Changes to an antibody Fv against spore protein alpha/beta

The target is spore protein alpha/beta from Bacillota: MSRRNRLINPKAEQAMDHLKYEVAKDLGLDDDIRDRGFGEMTTREVGKIGGNMVKKMITIAEEQMANR

The starting Fv, its heavy (H:) and light (L:) chains each numbered sequentially: VH: QVQLVQSGAEVKKPGASVKVSCKGSGYTFADYLIHWVRQAPGQRLEWIGEIVPVNGQAYYNQKFKGRVTLTVDISASTAYMELSSLRSEDTAVYYCAREDLFNPESVAFDVWGQGTLVTVSS VL: DVVMTQSPLSLPVTPGEPASISCRSSQSLVTSKGYNLLNWYLQKPGQSPQLLIYGASNRASGVPDRFSGSGSGTDFTLKISRVEAEDVGVYYCMQNRSDPATFGQGTKVEIK

A model of the two together, with the target as the first chain:
């Protein structure tokens, strides 16, 4: 992870954790995380969670810009 | 037409590096993972690694750790695989393939590139 | 690594006859949601692999209904109800349940 991975705001850390879980649930991985733990996930699963989090954050930003 | 088009065949000497490109067209490149797979003559397919274009993160089969680097240029809709310290047993056809980033039920490589033959000989 | 074992490795068939290919994994491929992360590919002579079946039993877009997949856990089967000349090539199963993704040895289907 780069130094840009650091969160500036503690509230943002909680929001990112919630987003990660929401994405995992949408991908059908929430039970697997509970049963296998996050550290035992495959590269494909980790990659999909990370990629989907980025896409959701972009969607949120675009919606906020469009509401201006 | 959804397609992945790879760079042309390469002939290399042992110890050299090779970089294969994979250009996607006909679809939103950032909506898919890109996998790399190789097939040595007469051998089964072997997964090398994957890259997530939307965030640039790459993941590797441990067998290739330290010798393979996966990168992406989203603006060019192109993924790259570089394999270093080549050996004769790296002679193979190298494929890129995509996997849907969003679909929780799709875990398959639905579109493949045409393949790039890399020959390593002294 | 999860070992994928196919049988038979060579399958000569007469056009119009059925064909069946077995794939067995060394570990269960089922997820907690009940999905079997087992895929089938066909590699026609001189071509790259093409997806036939994903999730053990779902036909990919454009794949004729003479192809069907079945099985769960560790034992999977691909069936071709009536083999056609265009179906020749090497069939591979692949698992994407555990790292690294792994493929079977291939089953060469050819017209006799």
């Amino acid at each position: 992870m780069s130094r840009r991975n650091r969160l500036i705001n503690p509230k943002a850390e909680q929001a990112m954790d919630h987003l990660k879980y929401e994405v995992a649930k949408d991908l059908g991985l929430d039970d697997d995380i509970r049963d296998r733990g996050f550290g035992e996930m495959t590269t494909r699963e980790v990659g999909k969670i990370g990629g989907n989090m980025v896409k959701k954050m972009i969607t949120i930003a675009e919606e906020q810009m469009a509401n201006r | 037409q959804v397609q992945l088009v790879q760079s042309g065949a390469e002939v290399k000497k042992p110890g050299a590096s090779v970089k294969v490109s994979c250009k996607g067209s006909g679809y939103t490149f950032a909506d898919y993972l890109i996998h790399w797979v190789r097939q040595a003559p007469g051998q089964r397919l072997e997964w090398i690694g994957e890259i997530v274009p939307v965030n640039g993160q790459a993941y590797y089969n441990q067998k290739f750790k330290g010798r393979v680097t996966l990168t992406v240029d989203i603006s060019a809709s192109t993924a790259y695989m570089e394999l270093s310290s080549l050996r004769s047993e790296d002679t193979a056809v190298y494929y890129c393939a995509r996997e849907d980033l969003f679909n929780p039920e799709s875990v398959a490589f639905d579109v493949w590139g045409q393949g790039t033959l890399v020959t390593v000989s002294s | 690594d999860v070992v994928m074992t196919q049988s038979p490795l060579s399958l000569p068939v007469t056009p119009g006859e059925p064909a069946s290919i077995s794939c067995r994994s060394s570990q269960s491929l089922v997820t907690s949601k009940g999905y079997n992360l087992l895929n089938w590919y066909l590699q026609k002579p001189g071509q790259s692999p093409q997806l036939l079946i994903y999730g053990a039993s779902n036909r990919a877009s454009g794949v004729p209904d003479r192809f069907s997949g079945s099985g769960s856990g560790t034992d999977f089967t691909l069936k071709i109800s009536r083999v056609e000349a265009e179906d020749v090539g090497v069939y591979y199963c692949m698992q994407n349940r555990s790292d690294p993704a792994t493929f079977g040895q291939g089953t060469k289907v050819e017209i006799k």

Every structure and outcome here is a computed prediction, untested by experiment.

The first variant combines H:D31Y and H:D100E. In the starting design, our initial baseline, H:Asp31 forms a salt bridge with target Lys55, and the backbone of H:Asp100 hydrogen-bonds to target Lys48. Predicted binding is weaker, so the baseline stays. The variant cannot be placed reliably on the target, which leaves its contacts unknown. Losing the negative charge beside Lys55 is a plausible cost, though the longer glutamate may also contribute.

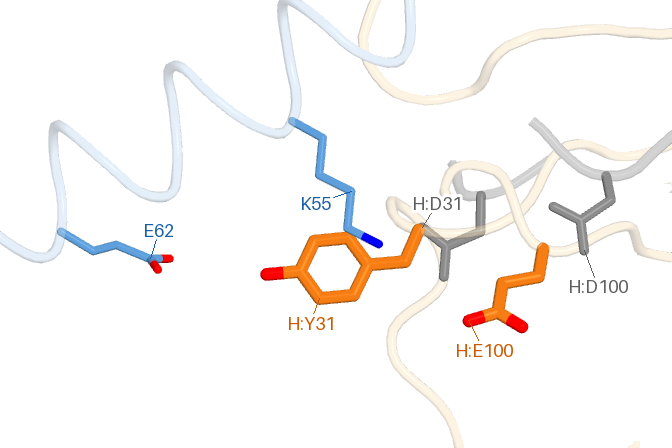
H:D31Y and H:D100E, with old side chains in gray, new ones in orange, and target Lys55 and Glu62 in blue. The close-ups each come from a single predicted structure, whose polar contacts are dashed; the text counts only contacts that most of the models share.

H:Y59K replaces a CDR-H2 tyrosine that lies against target Thr43, Val46 and Gly47. This change weakens predicted binding and is dropped. No dependable binding geometry emerges. A broad aromatic ring probably covers this uncharged patch of helix better than a flexible, charged lysine can.

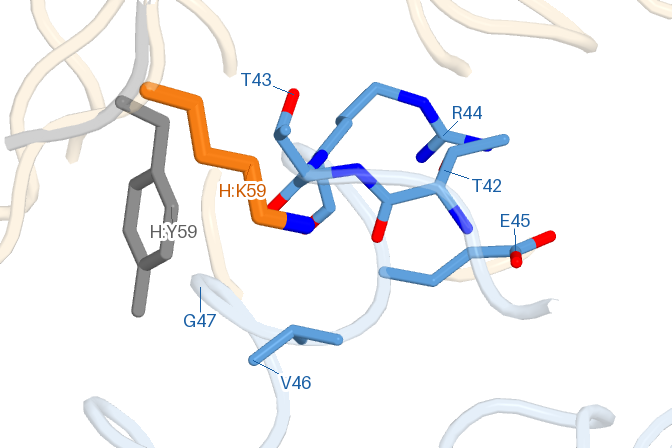
H:Y59K overlaid on the earlier pose, with target Thr43, Val46 and Gly47.

Next come H:L101K and L:S32W. H:Leu101, in CDR-H3, rests on target Lys48 and Gly51, with a backbone hydrogen bond to target Asn52, while L:Ser32 hydrogen-bonds to target Asp32. The pair is predicted to bind more weakly, and neither change is kept. The complex is too uncertain to inspect, but lysine could be repelled by target Lys48, and tryptophan could be too large for the serine's polar site.

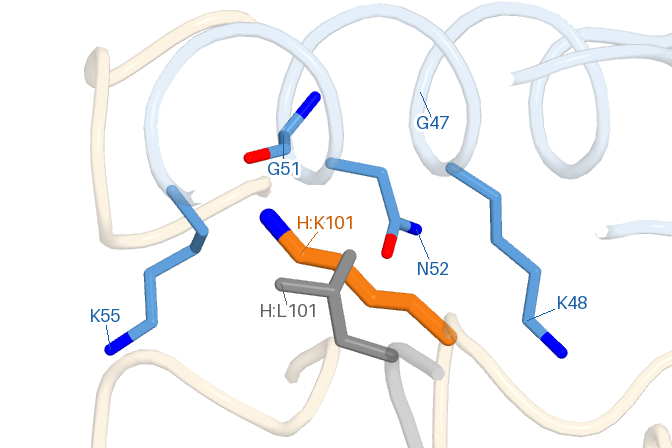
H:L101K overlaid on the earlier pose, with target Lys48, Gly51, Asn52 and Lys55.

H:P104V and L:N96T alter a CDR-H3 proline touching target Leu27 and a CDR-L3 asparagine touching target Arg44. Predicted binding is stronger, and this variant becomes the baseline. H:Val104 reaches both Leu27 and Leu29 of the target, while L:Thr96 stays against Arg44. Elsewhere, H:Glu50 gains a hydrogen bond to target Thr43 and H:Leu101 reaches target Lys55, although H:Ser106 loses its backbone bond to target Lys48. Better hydrophobic contact with the leucines is a reasonable explanation, but the effects of the two changes cannot be separated.

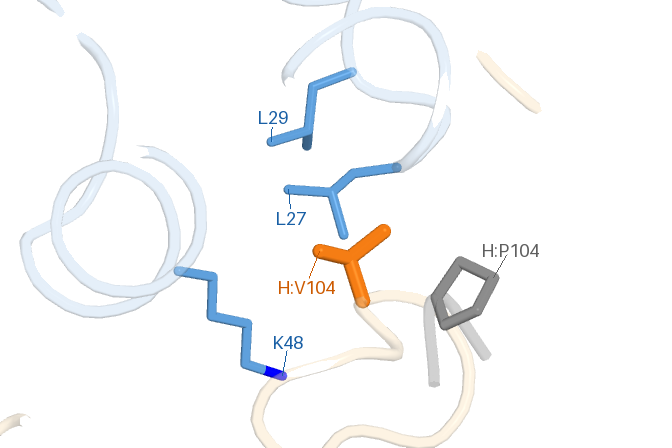
H:P104V with target Leu27, Leu29 and Lys48, the earlier binder overlaid on the new pose.

H:D100E now appears with L:R97D. H:Asp100 binds target Lys48 through its backbone. L:Arg97, in CDR-L3, makes a salt bridge with target Asp32 and lies against target Arg36 despite their like charges. Predicted binding is much weaker, and the baseline holds. There is no trustworthy structure to read. An aspartate might suit Arg36, but it would also face Asp32, and turning that attraction into repulsion may matter more.

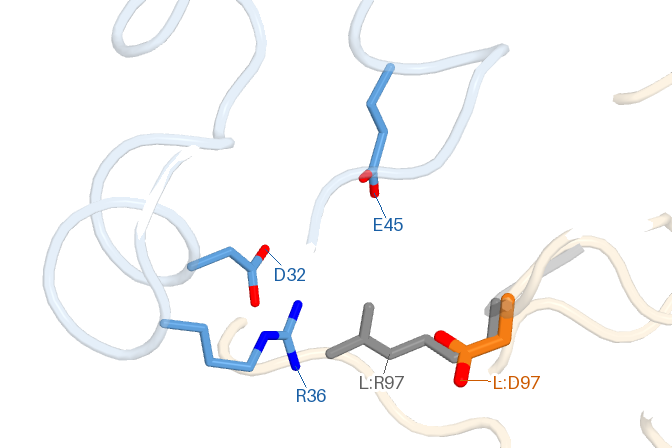
L:R97D with target Asp32, Arg36 and Glu45.

H:A30T changes a CDR-H1 alanine that only grazes target Lys55. The prediction is for stronger binding, so the threonine joins the baseline. H:Thr30 hydrogen-bonds to Lys55, the same lysine that pairs with H:Asp31. Because the change comes alone, the gain belongs to this position, most likely because a small polar residue gives the lysine an additional partner.

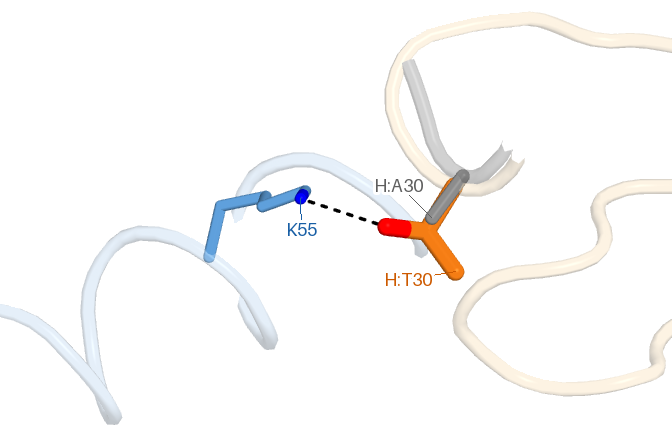
H:A30T with target Lys55.

In the same loop, H:L33Y replaces a leucine that sits against target Lys48. Predicted binding becomes much weaker, and the leucine stays. The variant has no well-defined placement on the target. Leucine presumably fits along the hydrocarbon part of the lysine side chain, where a larger, rigid ring may find no room.

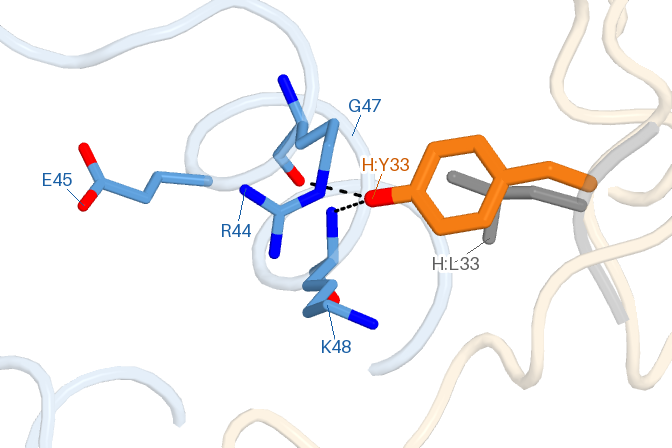
H:L33Y with target Arg44, Gly47 and Lys48.

L:K33R and L:D99L are made together. L:Lys33, in CDR-L1, touches target Gly28 and forms salt bridges with target Asp30 and Asp31. L:Asp99, in CDR-L3, contacts target Thr42 and hydrogen-bonds to both the backbone and side chain of target Thr43. With much weaker predicted binding, the pair is discarded. Its new contacts cannot be assigned. Arginine preserves the charge, whereas a leucine side chain cannot hydrogen-bond, so suspicion falls more on L:D99L, without proof.

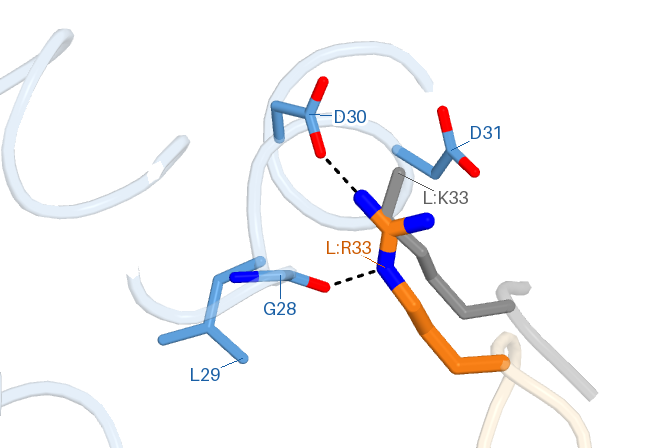
L:K33R with target Gly28, Asp30 and Asp31.

H:D100G and H:S106T both fall in CDR-H3. H:Asp100 has its backbone bond to target Lys48, and H:Ser106 has no consistent target contact in this baseline. Binding is predicted to be much weaker, so both original residues remain. No reliable complex results, and the old side-chain contacts do not explain the loss. Flexible glycine or branched threonine may disturb the shape of the loop.

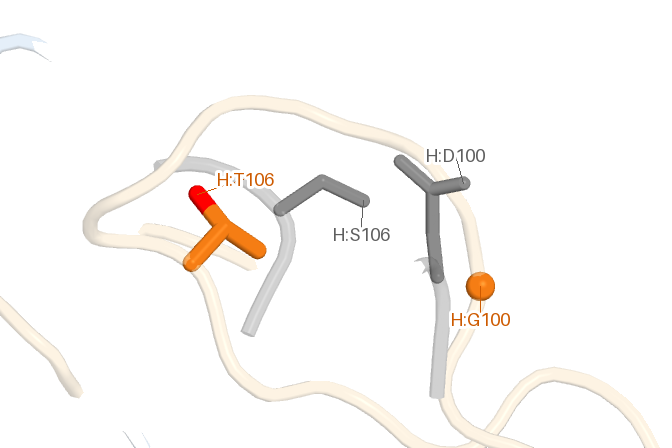
H:D100G and H:S106T overlaid on the earlier pose, with no target residue near enough to draw.

H:H35D and H:V107S change residues with only marginal contacts: H:His35 in CDR-H1 brushes target Arg44, and H:Val107 in CDR-H3 brushes target Arg44 and Lys48. Predicted binding is stronger, and both changes are carried forward. H:Asp35 forms a salt bridge with Arg44, as H:Glu50 now does too, while H:Ser107 remains at the edge of contact. Surrounding the arginine with negative charge probably helps, though the smaller serine may also contribute by leaving it room.

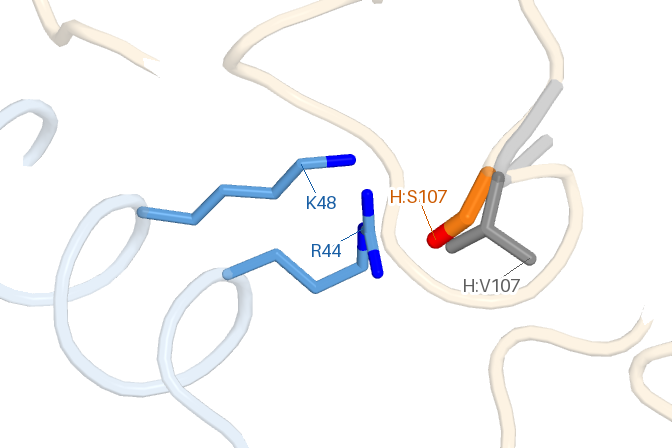
H:V107S with target Arg44 and Lys48.

The next variant pairs H:T30D with L:A101Y. H:Thr30 hydrogen-bonds to target Lys55, and L:Ala101 in CDR-L3 scarcely reaches target Arg44. The result is much weaker predicted binding, and the baseline is retained. Locally the new contacts look attractive: H:Asp30 makes a salt bridge and a backbone hydrogen bond with Lys55, while L:Tyr101 lies on target Thr43 and bonds to the Arg44 backbone. However, H:Asp35 loses its salt bridge to Arg44, H:Glu50 its hydrogen bond to Thr43, and H:Leu33 its contact with target Lys48. The tyrosine may be displacing interactions worth more than those it adds, although it is not tested alone.

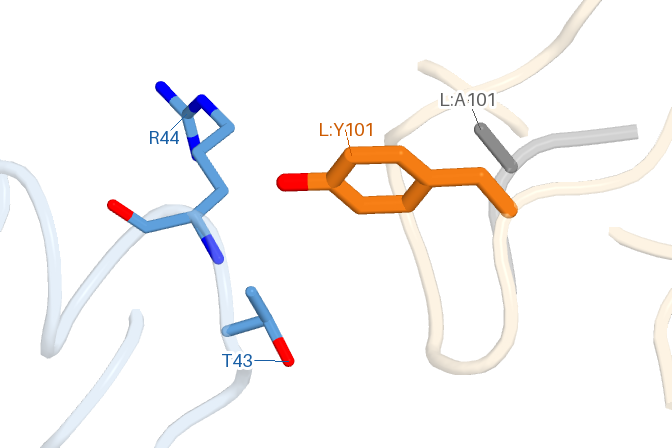
L:A101Y with target Thr43 and Arg44.

H:V52Q is combined with L:R97D. H:Val52 in CDR-H2 sits over target Gly47, and L:Arg97 pairs with target Asp32 beside target Arg36. Predicted binding is much weaker, and neither change survives. The variant's position on the target is uncertain. Glycine lets a helix approach closely, which may leave little space for a long, polar glutamine, and the charge reversal near Asp32 is again a possible cause.

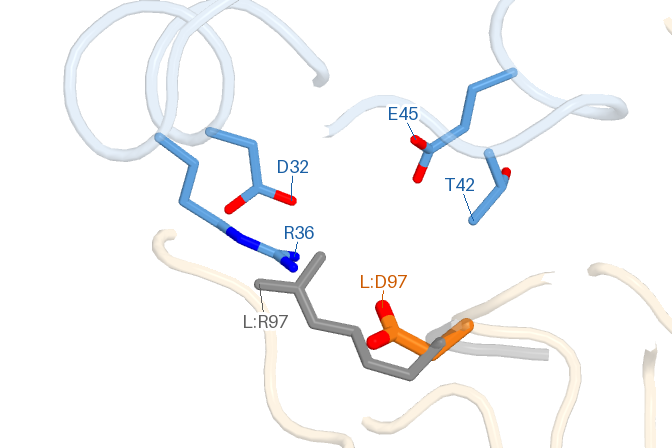
L:R97D overlaid on the earlier pose, with target Asp32, Arg36, Thr42 and Glu45.

H:F102L and L:R97K replace a CDR-H3 phenylalanine lying across target Asn52 and Lys55, and the arginine paired with target Asp32. This variant is predicted to bind much more weakly and is set aside. H:Leu102 only skims target Leu27 and Asn52, and L:Lys97 makes no salt bridge, just a faint contact with target Thr42. H:Thr30 also loses its bond to Lys55. Both changes preserve chemical class, so the loss suggests that size and reach matter at one or both sites.

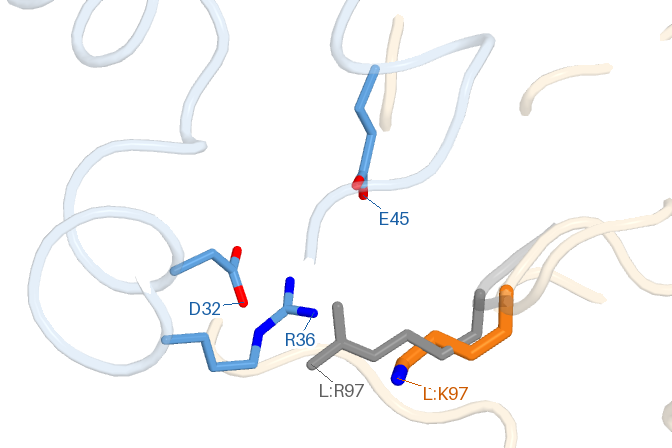
L:R97K with target Asp32, Arg36 and Glu45.

H:E99N and H:S107W change CDR-H3 near target Arg44 and Lys48. H:Glu99 forms salt bridges with both, whereas H:Ser107 hardly touches either. Much weaker predicted binding leaves the baseline in place. H:Asn99 offers only a hydrogen bond to Lys48. H:Trp107 spreads over target Arg44, Glu45 and Lys48, but H:Glu50 loses its hydrogen bonds to target Thr43 and the Arg44 backbone. The added surface apparently cannot make up for the missing charge, and the bulk may itself be disruptive.

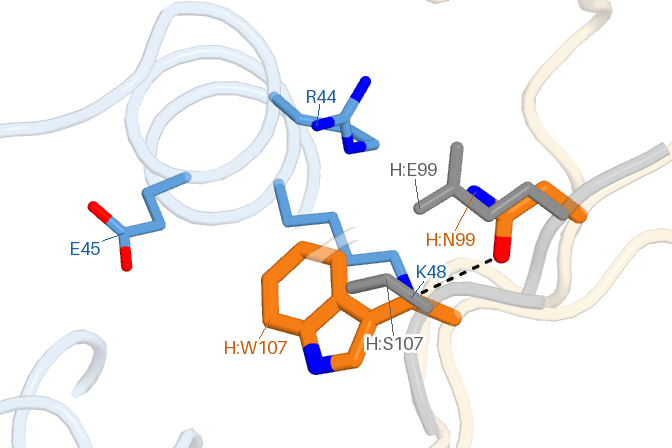
H:S107W and H:E99N with target Arg44, Glu45 and Lys48.

L:R97Q is a single change to the arginine that contacts target Asp32 and Arg36. Predicted binding is much weaker, so arginine is kept. L:Gln97 merely brushes target Thr42, and L:Ser32 loses its packing against target Asp31 and Asp32, along with a backbone hydrogen bond to the latter. This variant isolates the position. Since lysine also fails to hold the salt bridge, the likely requirement is arginine's long reach and broad charged group, which may help keep CDR-L1 seated as well.

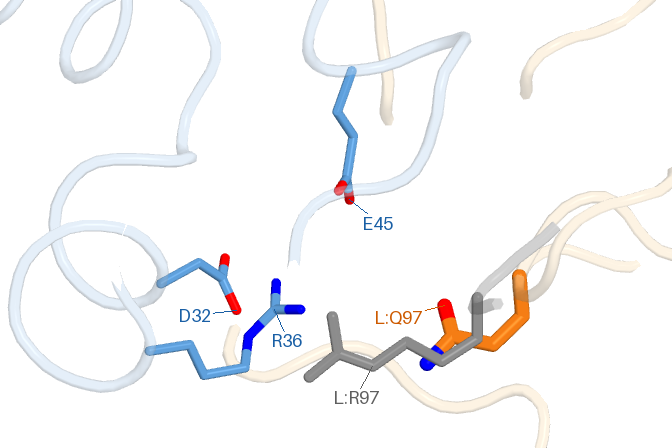
L:R97Q with target Asp32, Arg36 and Glu45.

H:D100S comes with L:K33Y. H:Asp100 bonds through its backbone to target Lys48, and L:Lys33 pairs with target Asp30 and Asp31. Together they make predicted binding much weaker and are not adopted. H:Ser100 preserves the backbone bond. L:Tyr33 still lies against target Gly28 and Asp31, but a hydrogen bond to Asp30 replaces the salt bridges, and L:Ser32 loses a hydrogen bond to target Asp35. A neutral ring probably suits this acidic patch less well, though an effect of the serine on CDR-H3 cannot be excluded.

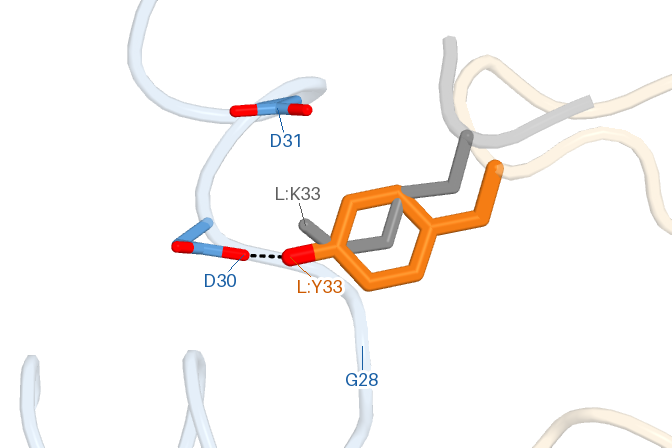
L:K33Y with target Gly28, Asp30 and Asp31.

H:S107I replaces the serine that lightly contacts target Arg44 and Lys48. Predicted binding is weaker, and serine remains. H:Ile107 presses against Arg44, while H:Leu101 loses its packing against target Asn52. Taken with the valine and tryptophan seen here earlier, this suggests that a small polar residue suits these charged surroundings better than a larger hydrophobic one.

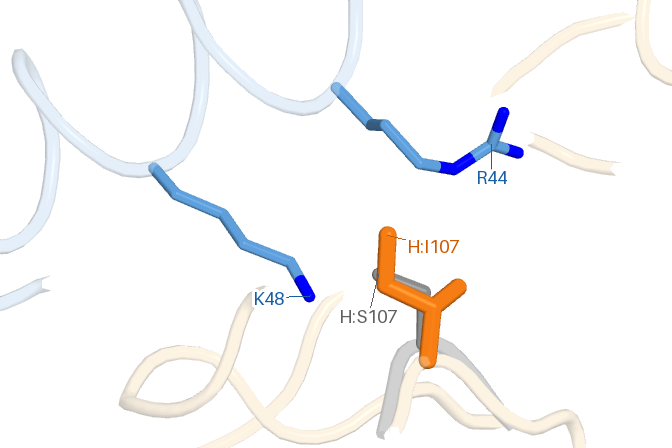
H:S107I with target Arg44 and Lys48.

The best design overall carries H:A30T, H:H35D, H:P104V, H:V107S and L:N96T. Its predicted binding is much stronger than that of the starting Fv, and its interface is modelled with moderate confidence.

Its sequence is: VH: QVQLVQSGAEVKKPGASVKVSCKGSGYTFTDYLIDWVRQAPGQRLEWIGEIVPVNGQAYYNQKFKGRVTLTVDISASTAYMELSSLRSEDTAVYYCAREDLFNVESSAFDVWGQGTLVTVSS VL: DVVMTQSPLSLPVTPGEPASISCRSSQSLVTSKGYNLLNWYLQKPGQSPQLLIYGASNRASGVPDRFSGSGSGTDFTLKISRVEAEDVGVYYCMQTRSDPATFGQGTKVEIK

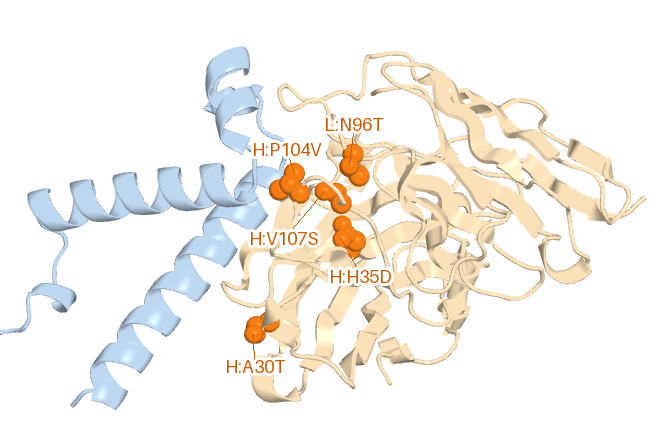
The whole final complex, with the target in pale blue, the binder in pale orange, and side chains that differ from the start as orange spheres.

Against this target, the predictions favor acidic and polar heavy-chain residues facing the basic side of the helix. H:Asp35, H:Glu50 and H:Glu99 surround target Arg44, H:Glu99 also pairs with target Lys48, and H:Thr30 and H:Asp31 meet target Lys55. The light chain supplies the opposite charge, with L:Lys33 facing target Asp30 and Asp31, and L:Arg97, specifically an arginine, facing target Asp32. L:Ser32 adds hydrogen bonds to that acidic patch, and L:Asp99 does so at target Thr43.

Around these charges, the predictions favor closely fitted nonpolar surfaces: compact H:Val52 and H:Val54 over target Gly47 and Gly51, H:Leu33 and H:Leu101 along target Lys48, the rings of H:Tyr59 and H:Phe102 on the helix, and H:Val104 against target Leu27 and Leu29. They argue against removing or reversing paired charges, putting lysine into the packing sites, and adding bulk at H:Leu33, H:Ser107 or possibly L:Ala101. H:Asp100 is also best left alone, since every variant that changes it has weaker predicted binding, although each includes a second change.